# Interface edits in a minibinder against a sunflower helical-repeat protein

The target was a *Helianthus annuus* protein sequence from the tetratricopeptide-like helical domain superfamily.

Target sequence: MQMKPNDYKMVVSECSMALQVQPGYVRALLRRARAFEAVGKYEMVMLDVQTLLAADPSHRDALEIARRLRGPIIGARQEAQQDLQGS

Starting binder sequence: SLEEIIRRQAEIFLAIMDLPPSFAPGLEEIFRKHAGRPLSEEETRREFDKVGPSEEALEVFEESLRVFEPLVAAQ

Predicted starting complex, target first:
Amino acid sequence: MQMKPNDYKMVVSECSMALQVQPGYVRALLRRARAFEAVGKYEMVMLDVQTLLAADPSHRDALEIARRLRGPIIGARQEAQQDLQGS
Amino acid sequence: SLEEIIRRQAEIFLAIMDLPPSFAPGLEEIFRKHAGRPLSEEETRREFDKVGPSEEALEVFEESLRVFEPLVAAQ
């Protein structure tokens, strides 16, 4: 599932509006988390998945997204370390 | 509430690392200490070494601390 920058912004905006009305709306949280994941905004994914799991602790799709965060978090930190070394 | 934030931090960390819930109390205590007075990286490592499973888990744990800081500060 490939998302363009404009597609991501539209999904996030729609979900964010729904969440202003209903902060625990599980489907909106899941959609927004997937949009953030598609564009590599893993901090935002973590926050949305946490809110979703607080509302529905056994949600299978949310747990799967959470487990997928491990690799990107570690990988991004390793890339930052390589950039700082400059070699 | 602060206790809800702490429980949620532990829950998302356990989900990311696929760890059993038996880790939750020790992790929650570290999150609670950090919320009261932010721990340095060295203090966080020392506290995590007492309860945590691995170096990779520490990296994810530190990211969770950073991500949740605004929510904790709002308390």

All structures and binding outcomes described here were computed, and none was measured.

## Helix 4 and its neighbour at the interface, helix 1

V60I was compared with the starting design, which served as the first lead, and predicted binding favored the starting design by a wide margin. Binder V60, in helix 4, had rested against target I73. With isoleucine, the binder could not be placed reliably on the target. The extra carbon may have been hard to accommodate in this arrangement, but there were no dependable contacts to confirm it.

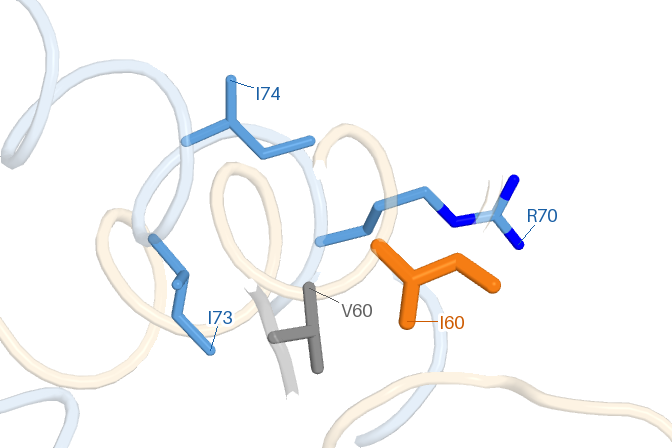
Binder edit V60I is overlaid on the earlier pose, with the old side chain in gray, the new one in orange and target R70, I73 and I74 in blue. Here and below, any dashes link polar atoms that lie close in one sampled model; the discussion ignores those that don't recur across predictions.

The binder bearing A15R+E63I was predicted to hold the target better than the starting design. In helix 1, A15 had only grazed target L53, L63, A66 and R67, whereas R15 lay against target P57 and L63 and made a backbone hydrogen bond to R67. In helix 4, E63 had contacted target I73 and formed a salt bridge with R77, but sat near the like charge of target E43. I63 instead met target M46, L47 and Q50.

The pose shifted, bringing binder E11 onto target P57 and binder I12 from target V49 to L53 and A54. Relief of charge repulsion and new nonpolar contact may both have helped, although neither edit was tested alone. This variant became the current lead.

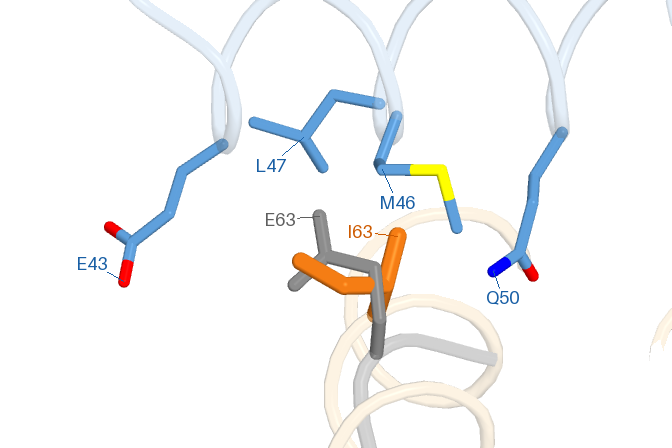
Binder edit E63I is shown with target E43, M46, L47 and Q50, with the old binder overlaid on the new pose.

## Binder positions around target Q50

I16F+E62K was expected to lower affinity sharply relative to the current lead. Binder I16 had nestled against target Q50, L53 and A66, with a backbone hydrogen bond to R70. F16 kept that bond but exchanged target L53 for M46 and V49. Binder E62 had formed a salt bridge with target R77, while K62 found no stable partner. Either the bulky ring or the charge reversal could have been responsible, and both edits were dropped.

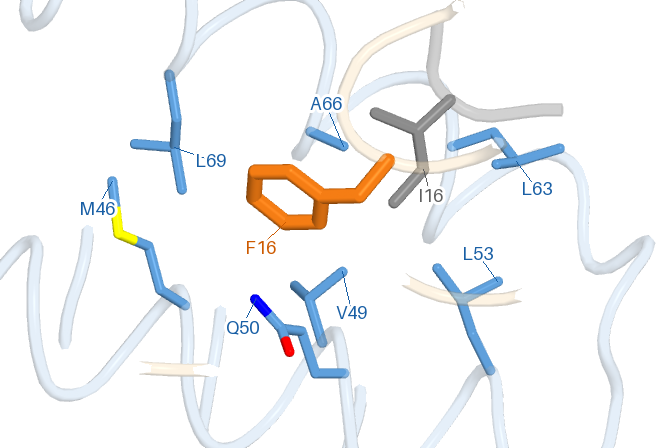
Binder edit I16F is shown among target M46, V49, Q50, L53 and A66.

I16D was examined next, and modelled binding was greatly diminished by it. No reliable pose emerged. Because binder I16 had occupied a largely nonpolar site beside target L53 and A66, a likely cause was the cost of removing water from a short, charged side chain there. I16 was retained.

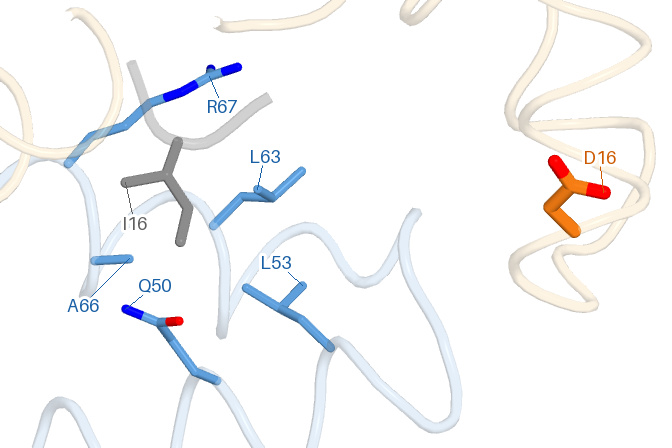
Binder edit I16D is overlaid on the earlier pose beside target Q50, L53, L63, A66 and R67.

For V60L, the affinity prediction was a decline from the current lead. In the shifted pose, binder V60 had made a backbone hydrogen bond to target Q50, whereas L60 only brushed target M46 and Q50. Leucine branches farther from the backbone than valine, and that shape may have seated helix 4 less well. The edit was not kept.

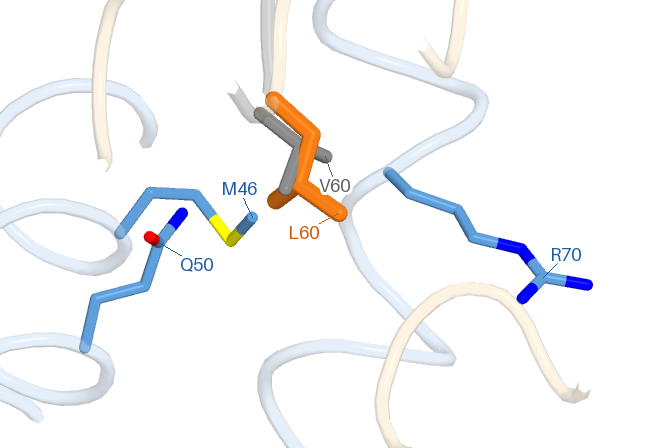
Binder edit V60L is shown with target M46, Q50 and R70.

## The flanks at target P57 and R77

E11D against the current lead was a tie in predicted binding. Binder E11 had leaned on P57 in a target loop, which the shorter D11 scarcely reached. Contacts of binder R15 with target P57 and binder V67 with target L47 also lapsed, suggesting that these contributed little. The lead was unchanged.

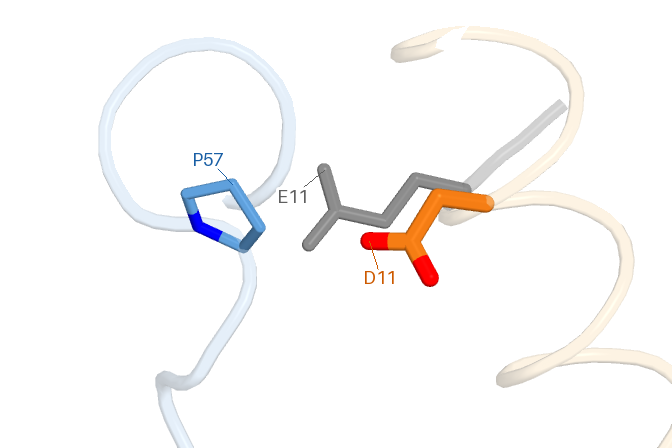
Binder edit E11D is shown beside target P57.

The binder carrying E59V was predicted to bind far more tightly than the current lead. Binder E59 had touched target I73 and formed a salt bridge with R77, but also lay close to the negative charge of target E43. V59 made close contact with both I73 and R77. As at binder position 63, shedding an acid near target E43 in favor of a nonpolar side chain apparently outweighed the loss of a salt bridge. E59V was carried forward with A15R+E63I.

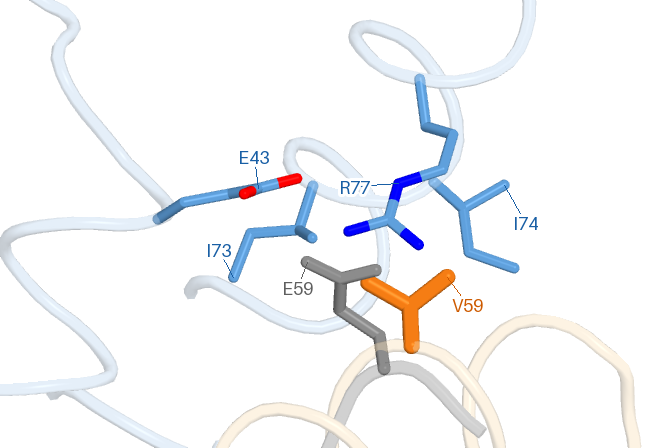
Binder edit E59V is shown with target E43, I73, I74 and R77.

## The target surface from M46 to A54

I12Y+V60E was expected to reduce affinity severely. In the current lead, binder I12 had lain against target L53 and A54, while binder V60 contacted target M46 and made a backbone hydrogen bond to Q50. The variant had no well-defined placement and was discarded. A large aromatic ring at one nonpolar contact and a charge at another were both plausible causes, which this variant could not separate.

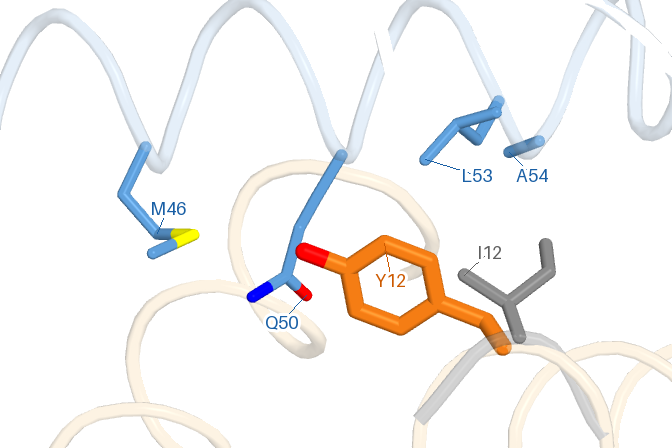
Binder edit I12Y is overlaid on the earlier pose near target M46, Q50, L53 and A54.

When Q9R was examined, computed binding was weakened. Binder Q9 had made only glancing contact with target A54, and R9 formed hydrogen bonds with target Q50, including its backbone. These added contacts did not explain the decline. Q9 was retained.

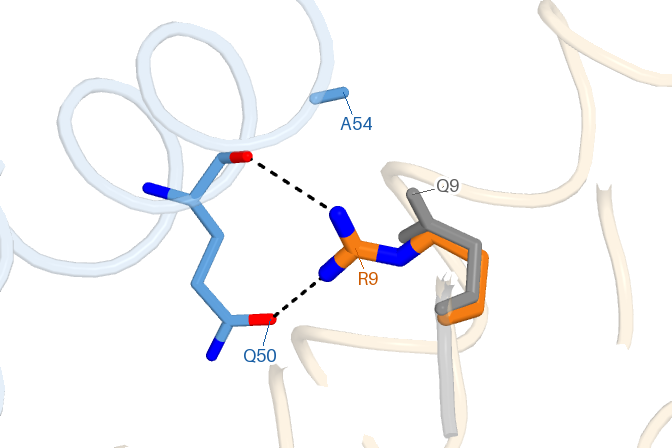
Binder edit Q9R is shown with target Q50 and A54.

## The target helix bearing R70, I73 and I74

For V60I, now on the A15R+E59V+E63I background, the affinity prediction was an improvement over the current lead. Where V60 had faced target M46 and Q50, I60 engaged target R70, I73 and I74. Binder V59 also reached target I74, and binder E56 gained a hydrogen bond to target Q78, although the salt bridge between binder R66 and target E43 was lost.

The same edit had been strongly disfavored in the starting design. The shifted pose and the new nonpolar neighbours at binder positions 59 and 63 probably allowed isoleucine to fit against the target's hydrophobic patch. This variant became the current lead.

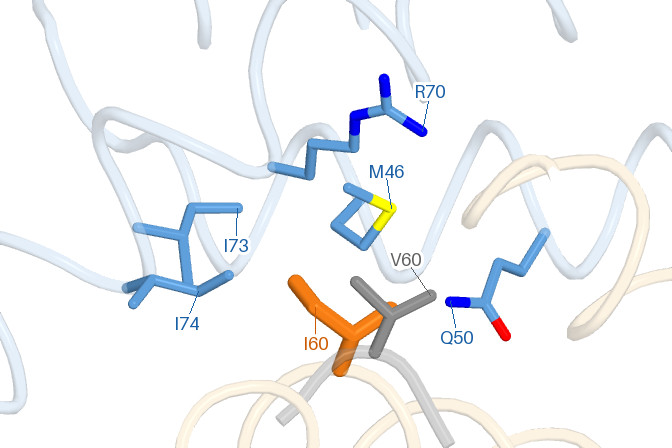
Binder edit V60I is shown with target M46, Q50, R70, I73 and I74.

Between I16D+D18E and the current lead, the predicted advantage lay heavily with the lead. Binder I16 had still occupied its site at target Q50, L53 and A66, while D18, in a binder loop, only skimmed target R67 and R70. The variant gave no trustworthy pose. The earlier result for I16D alone pointed to that edit as the likelier cause, leaving the effect of D18E unresolved.

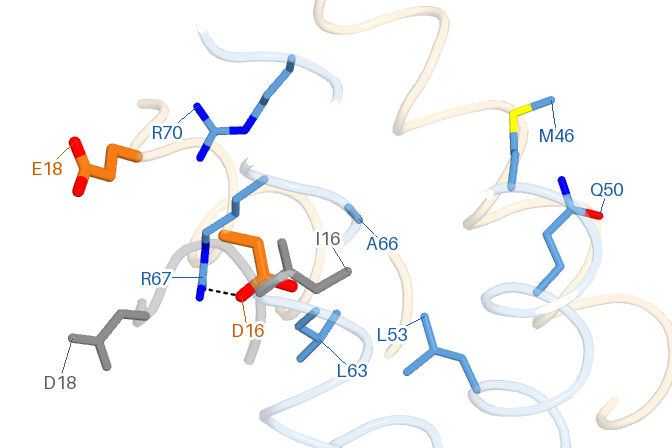
Binder edits I16D+D18E are shown with target residues including Q50, L53, A66, R67 and R70.

The binder bearing I60L was predicted to hold the target less well than the current lead. L60 kept contact with target R70 but traded I73 and I74 for M46, and the hydrogen bond from binder E56 to target Q78 disappeared. New contacts between helix 1 and target P57 did not compensate. Since leucine and isoleucine are equal in size, the result suggested that branching mattered, in agreement with V60L. I60 stayed.

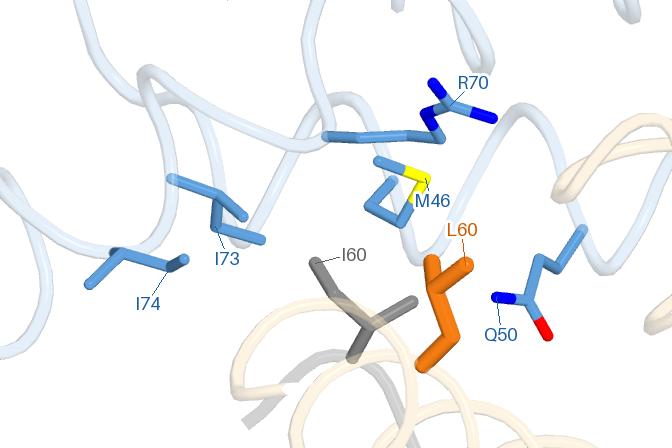
Binder edit I60L is shown with target M46, Q50, R70, I73 and I74.

V59A+E62R was expected to lower affinity substantially. Binder V59 had spanned target I73, I74 and R77, but the smaller A59 reached only I73. At binder position 62, the salt bridge to target R77 gave way to neighbouring positive charges. Lost packing and repulsion may both have contributed, and neither edit was kept. As with E62K, the charge reversal was not tested by itself.

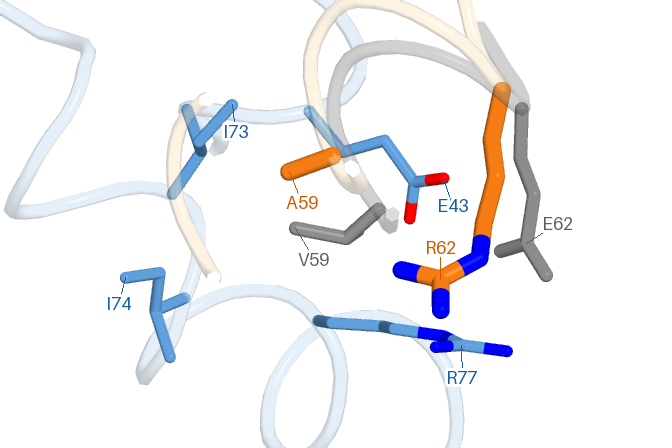
Binder edits V59A+E62R are shown with target E43, I73, I74 and R77.

E56L+I60L was then examined, and modelled binding fell steeply. Binder E56 had contacted target I74 and hydrogen-bonded to Q78, whereas L56 touched target R70 and I74 without that bond. Binder position 60 withdrew from target R70, I73 and I74 to M46. The decline exceeded that of I60L alone, suggesting an added cost from E56L in this setting. The pair was dropped.

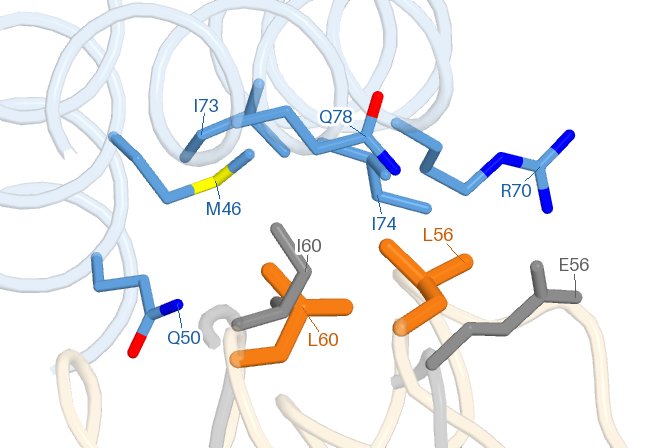
Binder edits E56L+I60L are shown with target M46, R70, I73, I74 and Q78.

## Helix 1 near the target loop, and position 60

For R15V, the affinity prediction showed no clear departure from the current lead. V15 lost the hydrogen bond that R15 had made to the backbone of target P57, but preserved the contact with target L63 and the backbone hydrogen bond to R67. Arginine's length and charge therefore seemed dispensable here. With no gain from the edit, R15 remained.

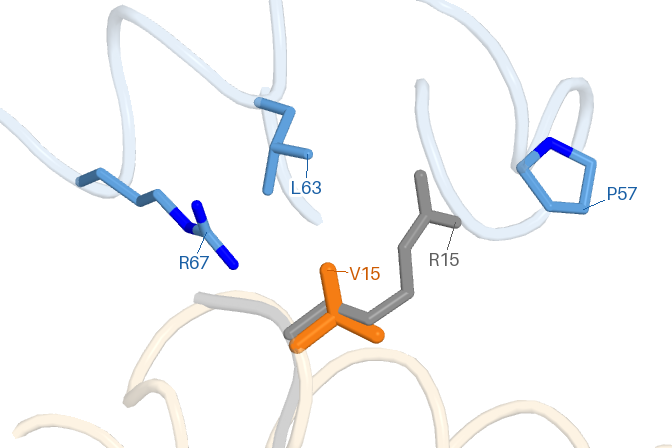
Binder edit R15V is shown with target P57, L63 and R67.

R8F+I60L was set against the current lead, and predicted binding strongly favored the lead. Binder R8 had touched target A54 and hydrogen-bonded to its backbone. F8 lay against target A54 and P57, but its ring could not supply that bond. Binder L60 again met target M46 and R70 and left I73 and I74. Despite a new salt bridge from binder E56 to target R70, the loss was larger than for I60L alone, so R8F probably added to it. Neither edit was adopted.

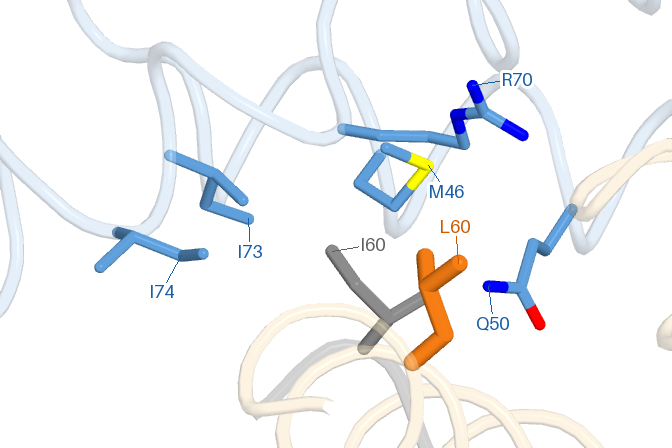
Binder edit I60L is shown among target M46, Q50, R70, I73 and I74.

## The interface as a whole

The best design overall carried A15R+E59V+V60I+E63I. It was predicted to bind far better than the starting design, and its interface was modelled with confidence.

Final binder sequence: SLEEIIRRQAEIFLRIMDLPPSFAPGLEEIFRKHAGRPLSEEETRREFDKVGPSEEALVIFEISLRVFEPLVAAQ

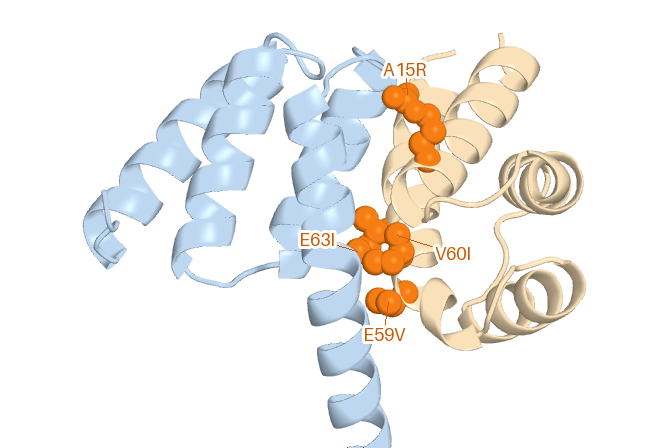
The final complex is shown with the target in pale blue, the binder in pale orange and the side chains that differ from the start as orange spheres.

The predictions favored a binder with a nonpolar, β-branched face on helix 4. Binder V59 and I60 covered target I73 and I74, while binder I63 lay against target E43, M46 and L47. Isoleucine at position 60 was favored only after the pose and its neighbours had changed. Polar contacts bordered this face, pairing binder E62 with target R77, binder E56 with target Q78 and binder S64 with target Q50.

On helix 1, the favored design kept aliphatic I12 and I16 against the target surface around L53, with binder R8 bonded to the backbone of target A54. Binder positions 15 to 17 made backbone hydrogen bonds to target R67 and R70. Position 15 accepted arginine or valine, and position 11 accepted either acid.

The predictions argued most directly against aspartate at binder position 16, glutamate at 59, leucine at 60 and arginine at 9. Evidence against a positive charge at 62, aromatic rings at 8, 12 or 16, leucine at 56, alanine at 59 and glutamate at 60 or 63 came only from combined edits and was less certain. Overall, well-fitted nonpolar side chains, with acids kept away from target E43, were a better guide to predicted affinity than added hydrogen bonds or salt bridges.